# Interface edits in a minibinder against Brucella melitensis MsrB

The target was peptide methionine sulfoxide reductase MsrB from Brucella melitensis biotype 1.

Target sequence: MKYQKSAEAIAKLSAEQYRVTQENGTERPGTGEYLYNKEPGIYVDIVSGEPLFASSDKYESHCGWPSFTKPIERANVTELTDMSHGMVRTEVRSAHGDSHLGHVFPDGPVDRGGLRYCINSASLRFVPKDRMEAEGYGDYLDQVEG

Starting binder sequence: RSAREEFLELMDELWELYDATGDEEIFKVIKTYWEPLSPILMKPGPEENPEYRRKIEKGVRYMERFLASQ

All structures and outcomes below were predicted by computation, and none was measured.

## Binder helices 2 and 3

Trial 1 introduced P39D into helix 2 of the starting design and was predicted to impair binding. Neither version could be placed reliably on the target, so contacts offered no explanation. The starting design remained the current lead.

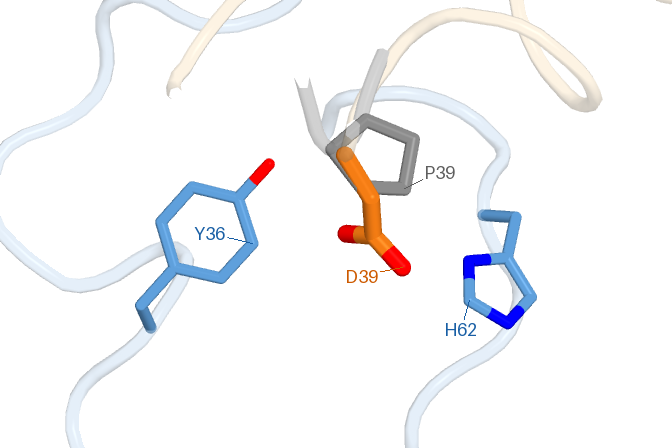
P39D near target Y36 and H62, with the earlier binder overlaid on the new pose, the old side chain in gray, the new one in orange and target residues in blue. In every panel, a dashed line is a polar contact in that particular model; the description keeps to bonds found in a majority of the models.

Trial 2 combined V29N and E35Q in helix 2 with Y62S in helix 3, and predicted binding was reduced. The binder's placement was still uncertain, and the loss could not be assigned to any single edit. None was kept.

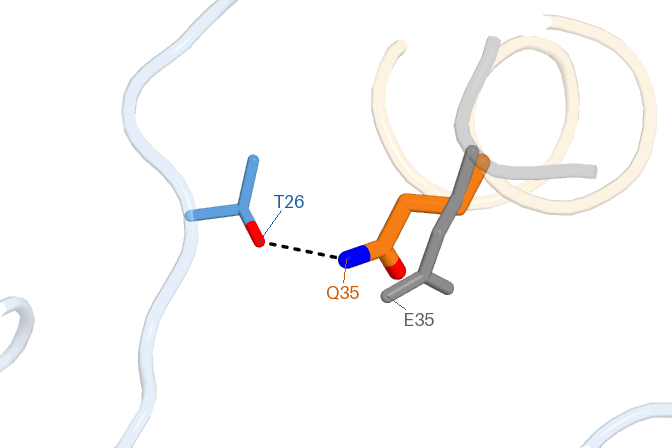
E35Q near target T26, with the earlier binder overlaid on the new pose.

In trial 3, the helix 2 edits K28D, T32V and P39D were together predicted to improve binding, and this design became the current lead. The binder now adopted a well-defined pose. Its V32 rested against target H85 and M87, a reasonable setting for a small nonpolar side chain, while D28 grazed target H85. Binder D39 formed a hydrogen bond to the backbone of target H62, although it lay near the like charge of target D107. P39D alone had been unfavorable, which suggested that the gain required at least one of the other edits.

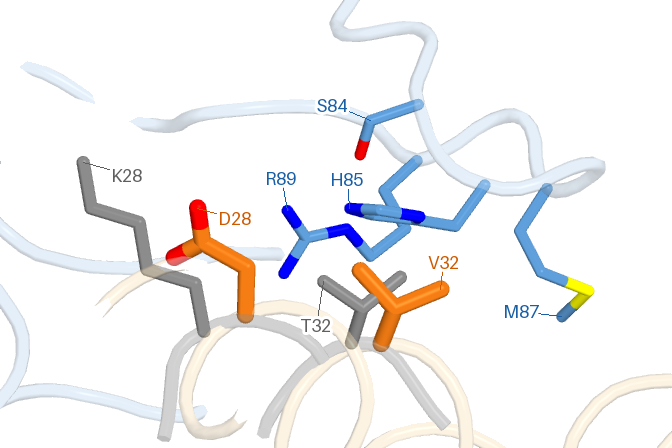
T32V and K28D with target S84, H85, M87 and R89.

## The target loop from T26 to P29

Trial 4 made the helix 2 edit K31I, and predicted binding was much stronger. The lysine had lain against target T26 and formed a hydrogen bond with it. Isoleucine gave up that bond, kept the packing and also reached target W65. Nearby, binder E35 gained packing and a hydrogen bond with target H103. A branched hydrocarbon probably suited the tryptophan surface better than a flexible, charged side chain that is costly to shield from water. The edit was carried forward.

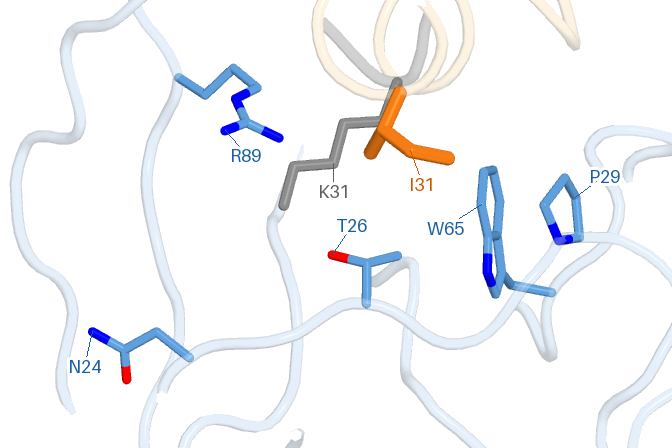
K31I with target N24, T26, P29, W65 and R89.

Trial 5, W15F in helix 1, was predicted to be harmful. Both aromatic side chains lay against target R28 and P29, so the local contacts did not explain the difference. Binder F27 and W34 gained contact with target P29, but binder Y33 stopped packing against target H85, and binder K58 lost its hydrogen bond to the backbone of target G86. The smaller ring may have let the binder shift toward one loop at the expense of the other. W15 was retained.

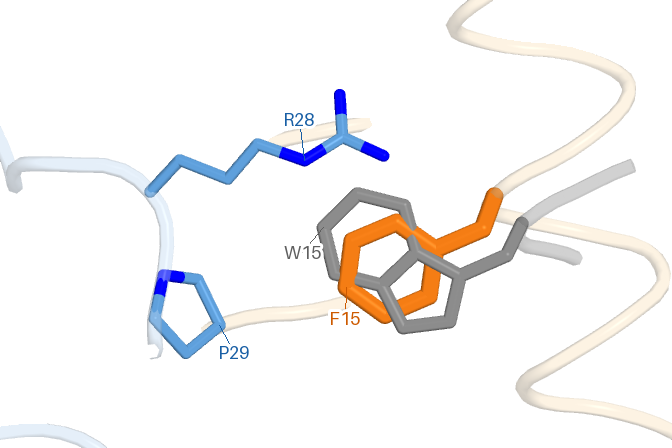
W15F with target R28 and P29.

## The target loop around H85

Trial 6 tested Y62N in helix 3, and predicted binding was sharply reduced. The tyrosine had both packed against target H85 and formed a hydrogen bond with it, whereas asparagine only brushed target M87. Binder Y33 also lost its hydrogen bond to the H85 backbone, binder E25 lost contact with H85, and the salt bridge from binder D19 to target R28 disappeared. Asparagine was probably too short to stand in for the ring and hydroxyl at this loop. The current lead was unchanged.

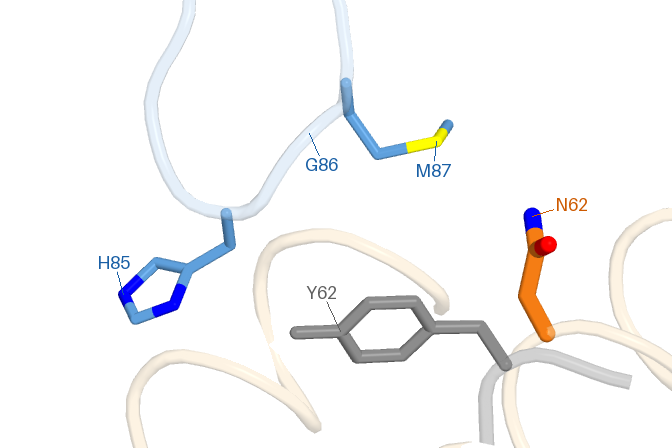
Y62N with target H85, G86 and M87.

With D28L in helix 2, the trial 7 design was expected to be a weaker binder. Leucine settled against target H85, which aspartate had only grazed. However, binder V32 moved from target H85 to S84, and binder E25 and E35 lost their packing against target H85 and H103, respectively. The added nonpolar contact seemed to displace more useful ones, and the edit was dropped.

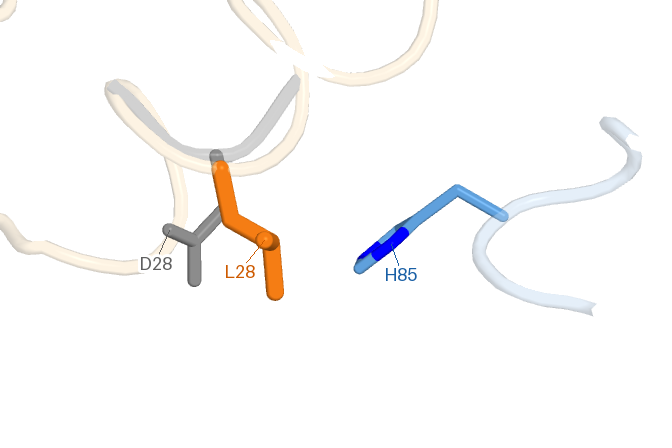
D28L beside target H85.

Trial 8 joined W15E in helix 1 with V29S and D39Q in helix 2, a combination predicted to impair binding severely. Glutamate made no lasting contact where W15 had covered target R28 and P29, while serine, like V29 before it, still met target H85. Glutamine stayed against target R116, removed the charge conflict with target D107 and formed a hydrogen bond to the backbone of target S61. Losses elsewhere included the hydrogen bond from binder E35 to target H103. Removal of the large ring was a plausible cause given trial 5, but its share was not isolated. All three edits were discarded.

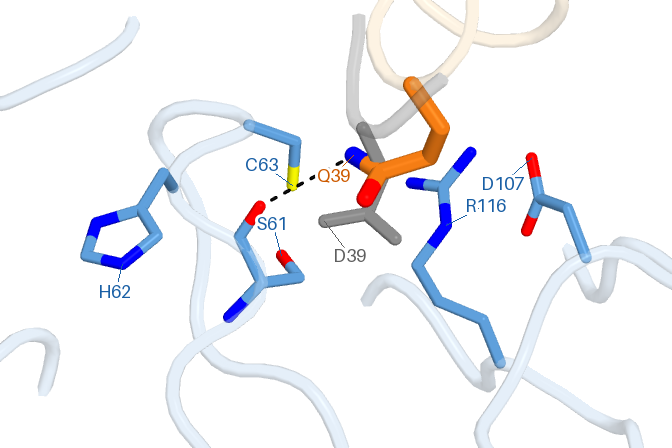
D39Q with target S61, H62, C63, D107 and R116.

## Helix 2 between target H62 and H85

In trial 9, P36G and M42H were predicted to improve binding slightly. Proline had rested against target M87, R89 and F105, whereas glycine only skimmed that region. Histidine preserved the contact that methionine had made with target H62. Binder D28 and L37 now packed against target H85 and M87, respectively, and binder D39 gained a hydrogen bond to the backbone of target C63. The polar links from binder D19 and K58 to target R28 and G86 were lost. Removing proline may have let the helix settle differently, although neither edit was tested alone. Both entered the current lead.

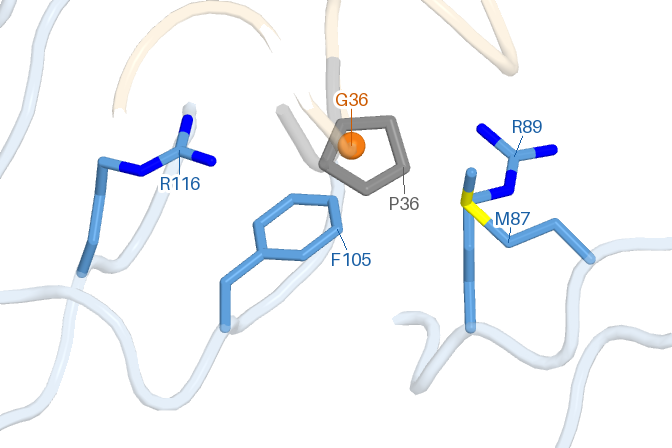
P36G with target M87, R89, F105 and R116.

Trial 10 introduced D39T and left predicted binding essentially unchanged. Aspartate had formed a salt bridge with target R116 and hydrogen bonds to the backbone of target H62 and C63, while sitting close to target D107. Threonine lost those bonds but still packed against target S61 and R116, and it formed a hydrogen bond with D107. Binder H42 lost contact with target H62. Replacing charge repulsion with a hydrogen bond may have offset the losses. The current lead kept D39.

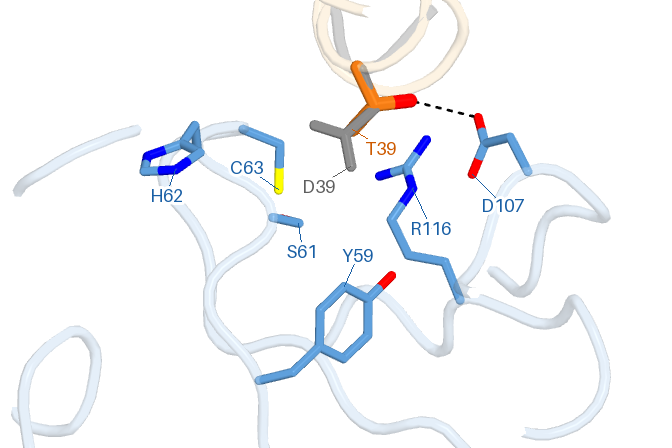
D39T with target Y59, S61, H62, C63, D107 and R116.

After D28Y in trial 11, predicted binding was weaker. Tyrosine maintained the contact with target H85 and added packing and a hydrogen bond at target S84. Farther along the helix, however, binder D39 lost its bond to the backbone of target C63 and its salt bridge with target R116. As with leucine, a bulkier, uncharged residue at position 28 gained locally while contacts elsewhere were lost, suggesting that it disturbed the seating of the helix. D28 stayed.

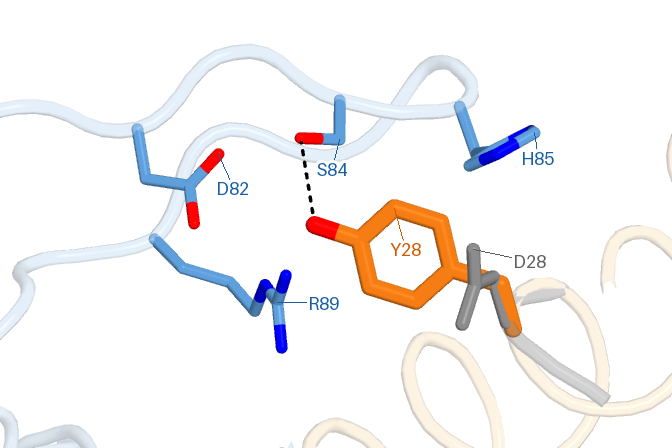
D28Y with target D82, S84, H85 and R89.

Trial 12 paired V32T with H42F and was predicted to be harmless, with no clear gain. Threonine, similar in shape to valine, kept the packing against target H85, M87 and R89 and added a hydrogen bond to R89. Phenylalanine replaced histidine against target H62, while binder K43 lost its hydrogen bond to the backbone of target D107. Both positions appeared tolerant, although opposing effects could have cancelled. Neither edit was adopted.

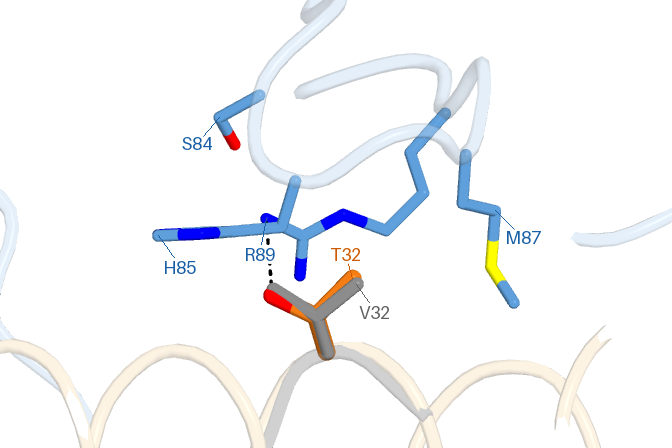
V32T with target S84, H85, M87 and R89.

## The aromatic residues in the middle of helix 2

Trial 13 tested W34Y, which was predicted to impair binding greatly. Tryptophan had lain against target P29 and W65 while forming a hydrogen bond to the backbone of target C63. Tyrosine touched all of these residues but lacked the bond. Binder W15 also lost contact with target R28, and binder D39 lost its packing against target S61 and its bond to the backbone of target H62. The indole probably combined a shape and a donor position that tyrosine could not reproduce. W34 was retained.

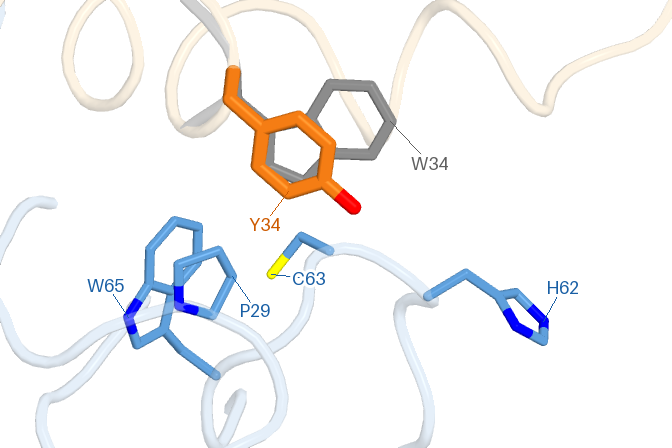
W34Y with target P29, H62, C63 and W65.

Trial 14 combined Y33T and H42L, giving a design expected to be a much weaker binder. Y33 had packed against target H85 and M87 and formed a hydrogen bond to the H85 backbone, but threonine made no stable contact. Leucine still met target H62. Binder V29 and V32 lost contact with target H85 and R89, respectively, and binder E35 lost its hydrogen bond to target H103. Since every residue tried at position 42 reached H62, Y33T was the likelier cause, though it was not tested alone. Neither edit was kept.

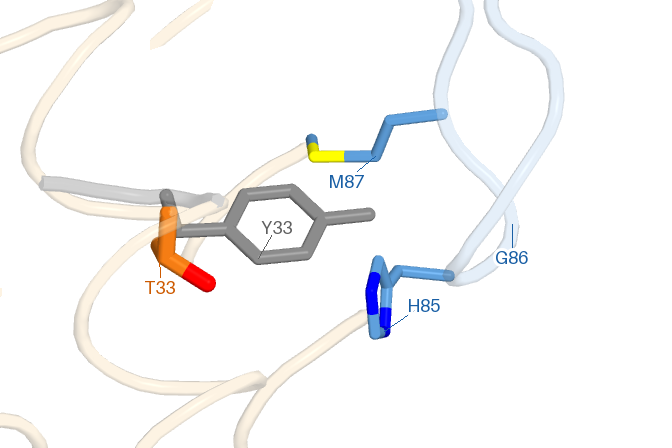
Y33T with target H85, G86 and M87.

## The interface as a whole

The best design came from trial 9 and carried K28D, K31I, T32V, P36G, P39D and M42H. Its predicted binding was much stronger than that of the starting design, and its interface was modelled with confidence.

Final binder sequence: RSAREEFLELMDELWELYDATGDEEIFDVIIVYWEGLSDILHKPGPEENPEYRRKIEKGVRYMERFLASQ

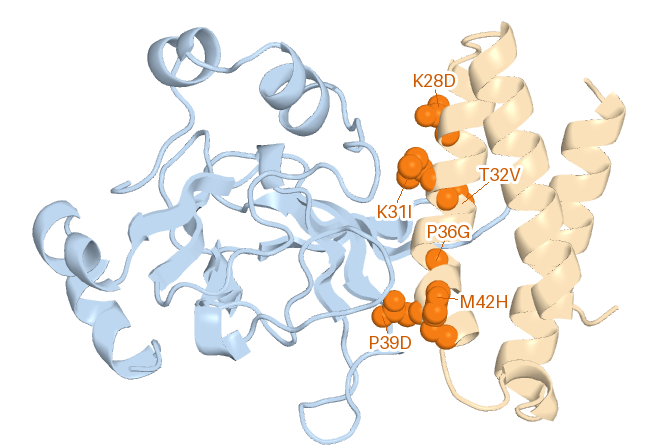
The final complex, with the target in pale blue, the binder in pale orange and side chains that differ from the start as orange spheres.

The predictions favored an interface carried by binder helix 2, with nonpolar I31 against target T26 and W65, and W34 bridging target P29 and W65 while bonding to the C63 backbone. On either side, they favored large aromatic residues: binder W15 against target R28 and P29, and binder Y62 and probably Y33 providing both packing and hydrogen bonds at target H85. Binder E35 supplied polar contacts with target R89 and H103, but was never varied alone.

Binder position 32 appeared to suit a small branched side chain, position 39 accepted aspartate or threonine, and position 42 seemed permissive. Glycine at position 36 was favored slightly, and only as tested alongside H42. The predictions argued against shrinking the aromatic anchors, even to another aromatic residue, and against bulky, uncharged side chains at position 28, where added local contact came with losses elsewhere.